# A nanobody against a Rieske domain

A binder for this site on a Rieske domain-containing protein from Chloroflexota faces a mixed chemical problem. Nonpolar side chains, which favor burial, lie beside charged groups and glycine-rich backbone, which need polar partners if water is displaced.

Target sequence: MYYQKVATLADVRPGETKQVSPRSGIHILLCNVAGIMYAVKDACTHDGGILGWGGLEGNIIECPRHGAQFDVITGGVVAPPAGTPLLTYAVRIVGQDIEVGLEA

Starting nanobody sequence: QVQLQESGGGLVQPGGSLRLSCAASGSVSSIDVMGWYRQAPGKQREQVATILLSGSPRYADSVKGRFTISRDNAKNTVYLQMNSLKPEDTAVYYCNAKYYDLNGDPVESWGQGTQVTVSS

Folding the sequences together gives this model.
Amino acid sequence: MYYQKVATLADVRPGETKQVSPRSGIHILLCNVAGIMYAVKDACTHDGGILGWGGLEGNIIECPRHGAQFDVITGGVVAPPAGTPLLTYAVRIVGQDIEVGLEA
Amino acid sequence: QVQLQESGGGLVQPGGSLRLSCAASGSVSSIDVMGWYRQAPGKQREQVATILLSGSPRYADSVKGRFTISRDNAKNTVYLQMNSLKPEDTAVYYCNAKYYDLNGDPVESWGQGTQVTVSS
């Protein structure tokens, strides 16, 4: 596992999300929940929809298509139709940089 | 590619109401998010309201309780009911759609804009 810079703190204010693709085929949603940065796979586990288009409500993200909801802190499913949690990524802040942990 | 056609803008007195409509046309099966953004002179474009295909709305704090977004998925049309209008709501209002094209790639389309003027 190695860390890669994907954004700065100025890019993702509290309550905001940001879609990043640090490597081909990897799509990550950064989620700023009240000043704490989380990272989840930016794809609904039900239908593959872009979660970043749904926006945050607290720590909950909703898939635009069928309304599946996930807790971005844990990746856990909160509402159907999804049945599988989101993949989560390790996040660290280095200065003003947001870094995510990736598998080598 | 989706084309967006706005209507319903105009001149209104403070406290008045307007209803904006935006019809989407083109070769898509569904539009995941539709919504309204606005831009006043000298200001950045800002989100006003969006509505997910699931039916869930999102509002800017400045319009909560005054504006209502809705969509008719059969017509691919989004509506913005604007009540209790203030001079600060004066702007060009733009329709926006987020969807996947025929190749499955994420795409964003914008309308040409409709002027809303709240005179005081």

Residues are numbered sequentially along each chain, without an antibody numbering scheme. All structures and outcomes here come from a structural model and, though plausible, have not been verified by experiment.

In the starting complex, the nanobody's CDR2 loop lay along the target's Glu62 and Pro64, CDR1 met Trp53 and Arg65, and CDR3 covered Ile50 and Trp53. Each trial introduced mutations into the best design so far, called the incumbent, and was compared with it.

## CDR2 and its neighboring loops

Trial 1 made S54V in CDR2. The binder's Ser54 had hydrogen-bonded to the target's Glu62 and formed a backbone hydrogen bond with Pro64. The variant was a poorer predicted binder. Valine lay against the target's His66 and Gly67 without either bond, and the neighboring Leu53 also lost its backbone bond to Pro64. A branched, nonpolar side chain probably disturbed the close approach of the backbones.

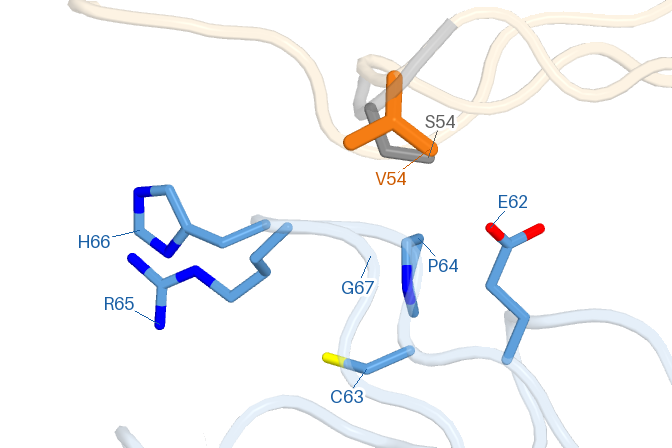
S54V near the target's Glu62, Pro64 and His66, with the old side chain gray, the new one orange and target residues blue. Throughout, dashed lines are the polar contacts of just the one model drawn; the description keeps to bonds found in a majority of the models.

Trial 2 combined L53D and R58N. The binder's Leu53 had rested against the target's Arg65, while Arg58 formed salt bridges with Glu57 and Glu62. The result was a far poorer predicted binder, for which no reliable docked position emerged. Losing nonpolar contact and positive charge together may have been responsible, but their effects could not be separated.

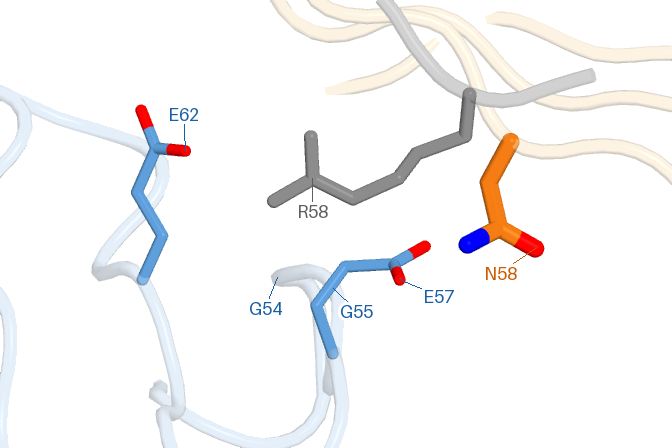
R58N with the target's Gly54, Gly55, Glu57 and Glu62.

Trial 3 paired D32Y in CDR1 with P106S in CDR3. Asp32 had touched the target's Trp53 and formed a salt bridge with Arg65, and Pro106 had contacted Ile50 and Trp53. This too was a much poorer predicted binder, with an uncertain placement. Tyrosine cannot supply the negative charge, and serine lacks proline's rigid nonpolar ring, so either could have contributed.

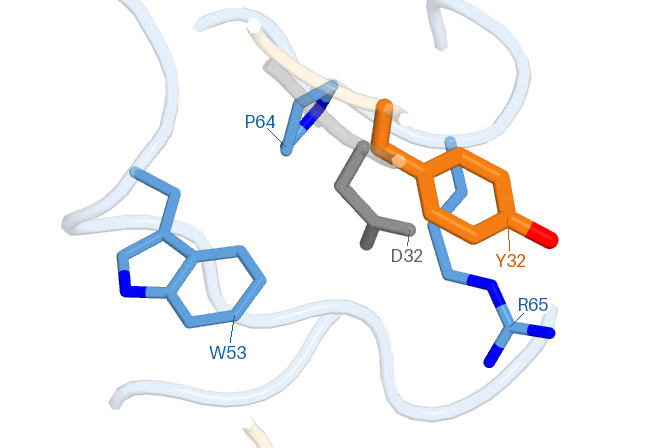
D32Y with the target's Trp53, Pro64 and Arg65.

Trial 4 introduced L52G in CDR2 and V107M in CDR3. Leu52 had contacted the target's Gly54, Glu62 and Pro64, whereas Val107 only grazed Trp53. The pair gave a better predicted binder and became the incumbent. Both new residues made little contact, but the binder's Ser54 gained a backbone hydrogen bond with Arg65 and touched His66, while Ser54 and Arg58 lost their polar links to Glu62. CDR2 may have settled more favorably against the target backbone, although neither mutation was tested alone.

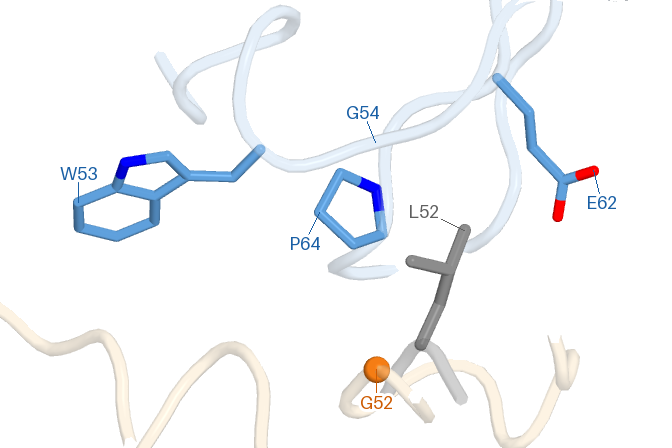
L52G with the target's Gly54, Glu62 and Pro64.

Trial 5 made L53V and S54N. Leu53 had lain against the target's Arg65, and Ser54 had hydrogen-bonded to the backbone at Pro64 and Arg65. The model judged the variant a poorer binder. The bonds between the backbones survived, but asparagine did not reproduce serine's additional hydrogen bond to the Pro64 backbone. That loss, or valine's shorter reach, may explain the decline.

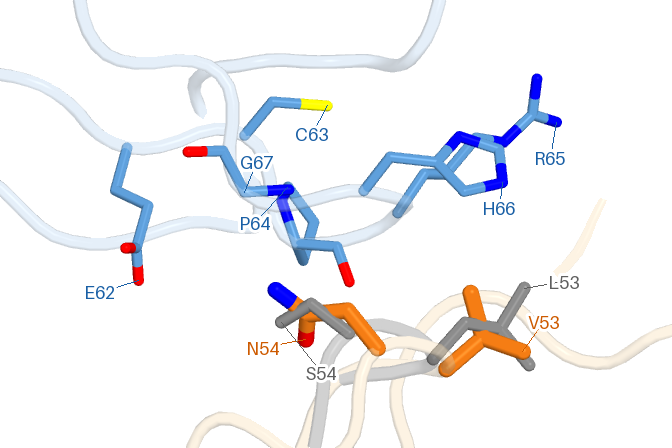
S54N and L53V with the target's Pro64, Arg65 and His66.

## CDR1 and CDR2 around the target's Arg65

Trial 6 combined D32N and L53Y, changing the binder's salt-bridge partner for Arg65 and the leucine that touched the same arginine. A far poorer predicted binder resulted. Asn32 still contacted Trp53 and Arg65 but formed no salt bridge. Tyr53 lost side-chain contact with Arg65, and Ser54 lost its backbone bond to it. Because asparagine nearly matches aspartate in shape, the missing charge was a plausible cause, though the tyrosine may have shared responsibility.

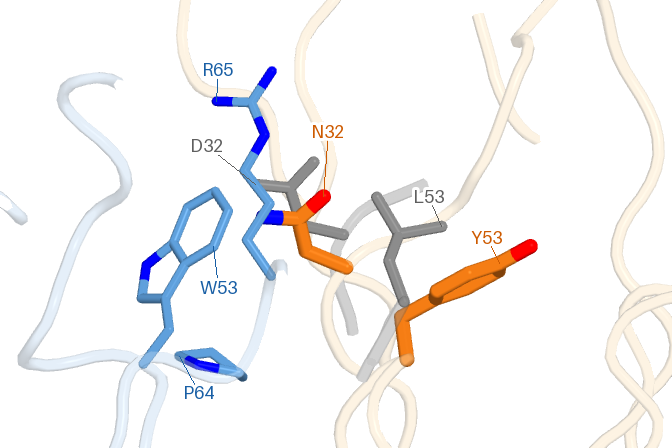
D32N and L53Y with the target's Trp53, Pro64 and Arg65.

Trial 7 made S29F at a CDR1 position with no persistent target contact. The variant was neither a better nor a poorer predicted binder, and the incumbent stayed. Phenylalanine also made no lasting contact, which probably explains the indifference.

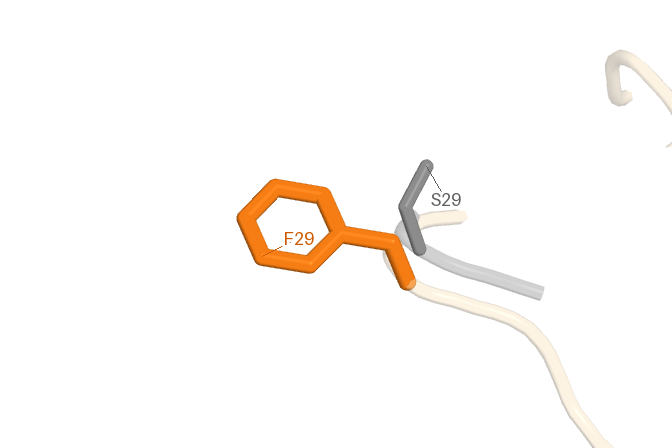
S29F, with no target residue near enough to be drawn.

Trial 8 brought together D32R, S54A and S56G. Asp32 had paired with the target's Arg65, Ser54 had bonded to the backbone at Pro64 and Arg65, and Ser56 had hydrogen-bonded to Glu62. The design was a far poorer predicted binder and could not be placed with confidence. An arginine facing Arg65 would be expected to repel it, and both serine hydroxyls had been removed as well.

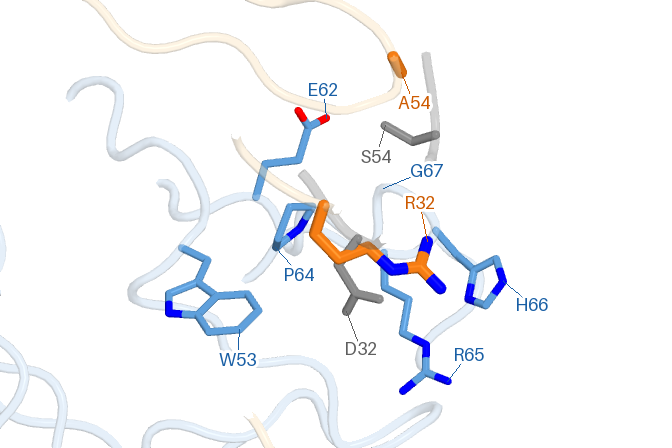
D32R and S54A with the target's Trp53, Glu62, Pro64 and Arg65.

## The surface from the target's Ile50 to Pro64

Trial 9 made R58F in CDR2. In the incumbent, Arg58 touched the target's Gly55 and formed a salt bridge with Glu57. This single mutation produced a better predicted binder and was carried forward. Phenylalanine lay against Gly55 and Glu57, and the binder's Lys64 took over the salt bridge. The ring probably covered this surface well while the glutamate kept a charged partner.

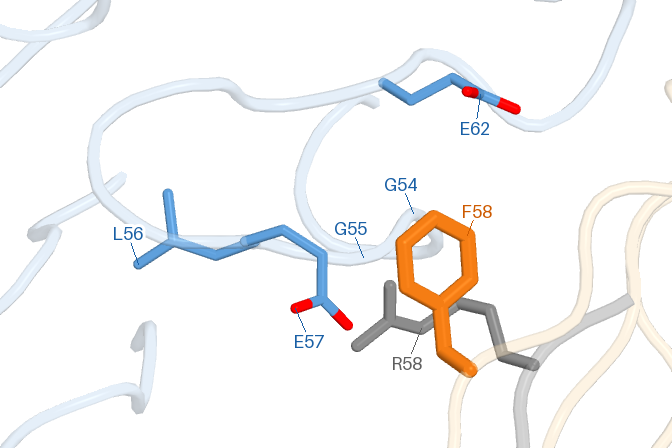
R58F with the target's Gly54, Gly55, Glu57 and Glu62.

Trial 10 paired G52W with M107H. Gly52 had only brushed the target's Pro64, and Met107 had only brushed Trp53. The combination was a poorer predicted binder. Trp52 spread across Gly54, Gly55, Glu62 and Pro64, His107 remained peripheral, and the binder's Ser30 gained a hydrogen bond to Arg65. However, Val33 lost contact with Trp53, Ser56 with Glu62, and Phe58 with Gly55. The indole's gains may have been offset by its neighbors' losses, but the contacts did not settle the cause.

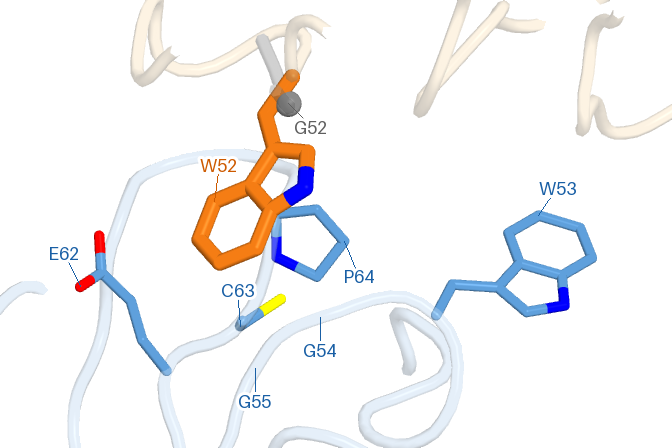
G52W with the target's Gly54, Gly55, Glu62 and Pro64.

Trial 11 introduced V33W, G52V and S56N. Val33 in CDR1 had contacted the target's Trp53 and Pro64, Gly52 had grazed Pro64, and Ser56 had bonded to Glu62. The outcome was a much poorer predicted binder with no dependable binding orientation. All three replacements added bulk, and a tryptophan in valine's space may have been especially hard to accommodate.

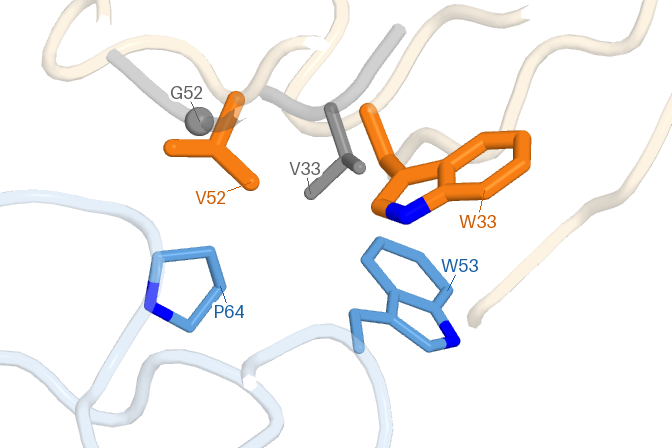
V33W and G52V with the target's Trp53 and Pro64.

Trial 12 combined G52W with Y100M in CDR3. Gly52 had scarcely reached the target's Pro64, while Tyr100 had rested against Ile50 and Trp53. This variant was a better predicted binder and replaced the incumbent. Trp52 covered the same surface as in trial 10, with the same losses among its neighbors, and Met100 touched only Ile50. Flexible methionine may have suited the arrangement better than tyrosine. However, the two trials also differed at position 107, so the credit could not be assigned to one mutation.

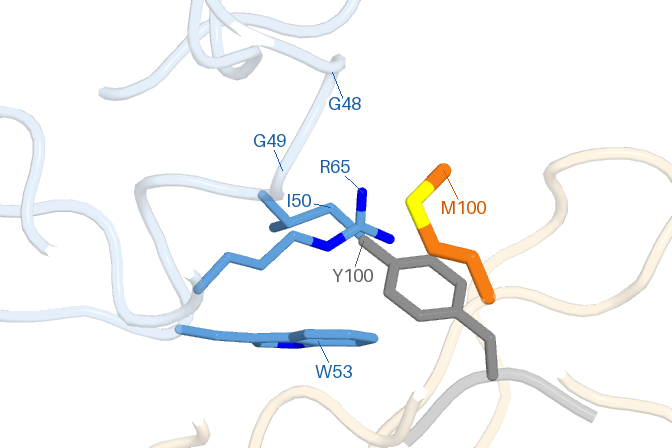
Y100M with the target's Ile50, Trp53 and Arg65.

## The target's Pro64, Arg65 and His66 loop

Trial 13 made D32T and S54D. Asp32 had supplied the salt bridge to the target's Arg65, and Ser54 had bonded to the backbone at Pro64 and Arg65 while touching His66. The variant was a far poorer predicted binder, and its docking was unresolved. Threonine removed the charge that complemented Arg65, while the new aspartate may have been repelled by the target's Glu62.

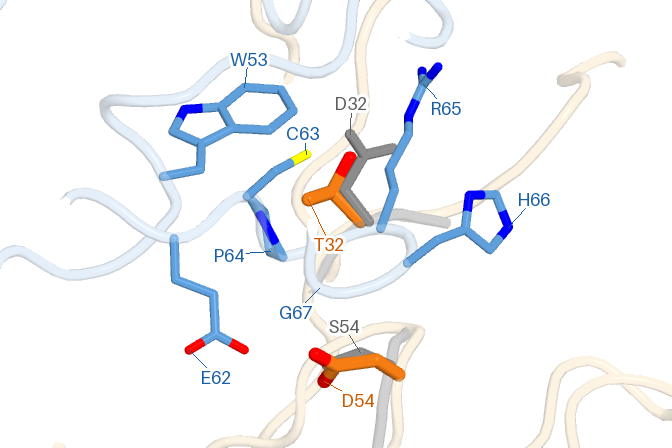
S54D and D32T, laid onto the earlier design's pose, with the target's Trp53, Glu62, Pro64 and Arg65.

Trial 14 introduced S29F, D105I and M107H. Neither Ser29 nor CDR3's Asp105 had made lasting target contact, and Met107 had grazed Trp53. Together they yielded a better predicted binder, which became the incumbent. Phe29 now lay against Arg65, Ser30 hydrogen-bonded to that arginine, and Ser54 regained its additional bond to the Pro64 backbone. Ile105 and His107 contributed little direct contact. Aromatic rings can interact favorably with arginine, but S29F alone had been neutral in trial 7, so any benefit probably depended on other mutations.

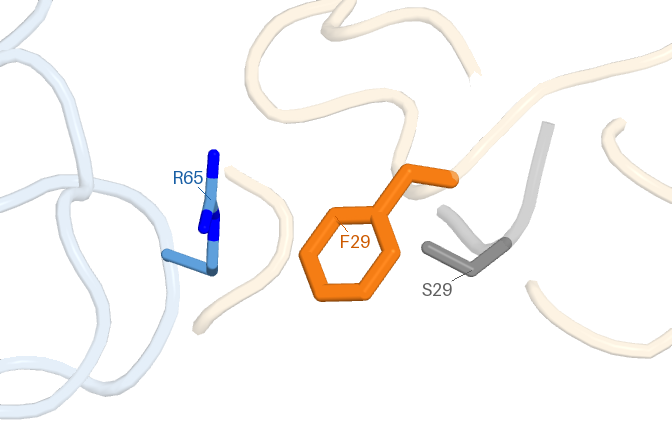
S29F with the target's Arg65.

Trial 15 combined S30I, L53Y and S54P. Ser30 had hydrogen-bonded to the target's Arg65, while Leu53 and Ser54 had joined CDR2 to the backbone of the same loop. The design emerged as a far poorer predicted binder, without a trustworthy docked structure. Isoleucine has no hydroxyl and proline has no backbone NH, so both probably weakened this polar network.

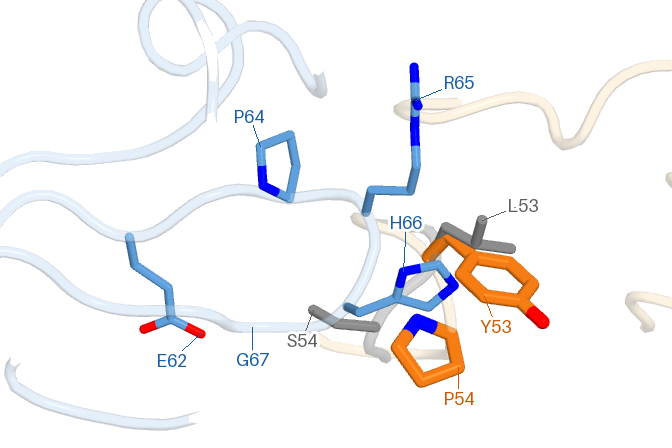
S54P and L53Y, laid onto the earlier design's pose, with the target's Pro64, Arg65 and His66.

Trial 16 made S30D and S54P, replacing the serine bonded to the target's Arg65 side chain and the serine bonded to the loop's backbone. Again the result was a much poorer predicted binder. Asp30 found no steady partner despite its charge, and Pro54 merely brushed Gly67. The binder's Phe29 lost Arg65, although Met100 gained contact with Trp53. Proline's inability to donate a backbone hydrogen bond was a likely contributor.

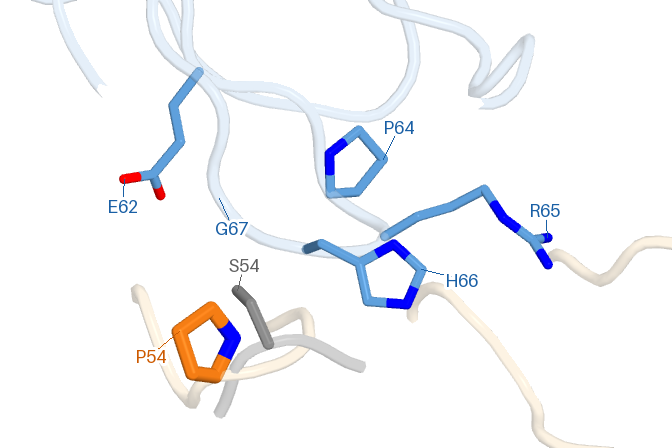
S54P with the target's Pro64, Arg65, His66 and Gly67.

Trial 17 made L53F. Leu53 had formed a backbone hydrogen bond with the target's Pro64 and rested against Arg65. The variant was about as good a predicted binder as the incumbent, which was retained. Phenylalanine preserved both interactions and also reached His66, suggesting that the position had room for a ring but gained little from it.

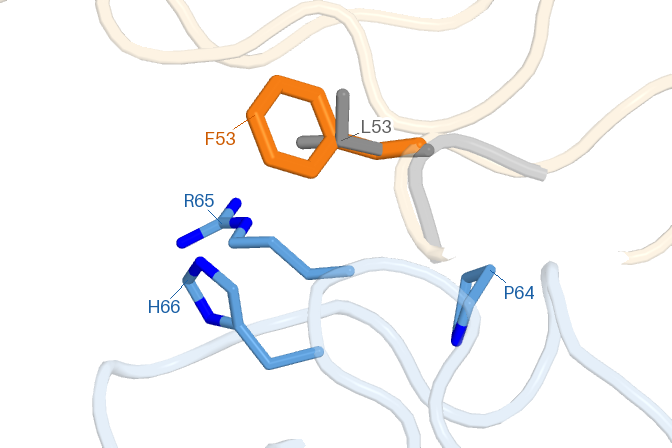
L53F with the target's Pro64, Arg65 and His66.

Trial 18 introduced F29Q, L53M and S54L. Phe29 and Leu53 had contacted the target's Arg65, and Ser54 had bonded to the backbone at Pro64 and Arg65. This was a far poorer predicted binder. Gln29 hydrogen-bonded to Arg65 and Met53 kept leucine's interactions, but Leu54 touched only His66 and made none of serine's hydrogen bonds. As with valine in trial 1, a larger nonpolar side chain probably kept the backbones apart.

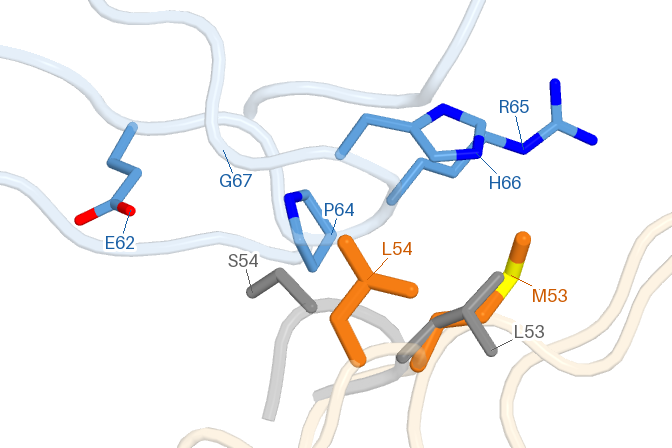
S54L and L53M with the target's Pro64, Arg65 and His66.

## The complete interface

The best design was the incumbent from trial 14, carrying S29F, L52W, R58F, Y100M, D105I and V107H relative to the start. It was a far better predicted binder than the starting nanobody, and its interface was modelled with confidence.

Final nanobody sequence: QVQLQESGGGLVQPGGSLRLSCAASGSVFSIDVMGWYRQAPGKQREQVATIWLSGSPFYADSVKGRFTISRDNAKNTVYLQMNSLKPEDTAVYYCNAKYMDLNGIPHESWGQGTQVTVSS

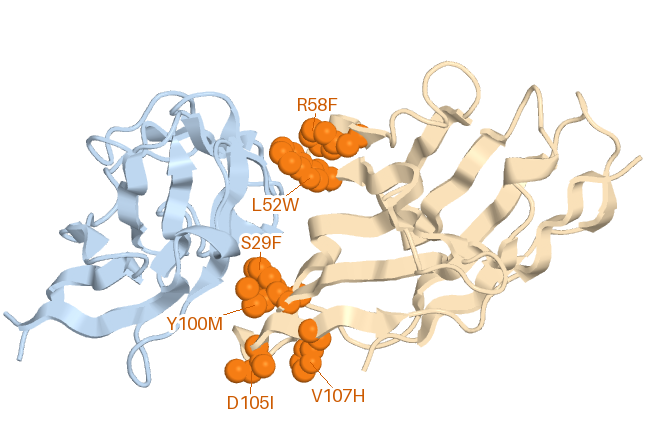
The final complex, with the target pale blue, the binder pale orange and side chains that differ from the start shown as orange spheres.

The predictions favored a binder that paired CDR2 with the target's backbone at Pro64 and Arg65 through positions 53 and 54. Position 54 favored small, polar serine, and position 53 accepted leucine or phenylalanine. The target's Arg65 was best served by a negative charge from Asp32, with a hydroxyl from Ser30 and the ring of Phe29 alongside. Every variant that replaced Asp32 or Ser54 was a poorer predicted binder, although only S54V was tested alone.

Elsewhere the predictions favored mostly nonpolar coverage. The binder's Trp52, helpful only as part of a combination, spanned the target's Gly54, Gly55, Glu62 and Pro64. Val33 met Pro64, Met100 met Ile50, and Lys98 and Pro106 lay against Trp53. Phenylalanine was preferred to arginine at position 58, though its direct contacts did not persist in the final model. The changes to avoid, on these predictions, were removing or reversing the charge at position 32, placing proline or a larger side chain at position 54, and probably adding bulk at position 33.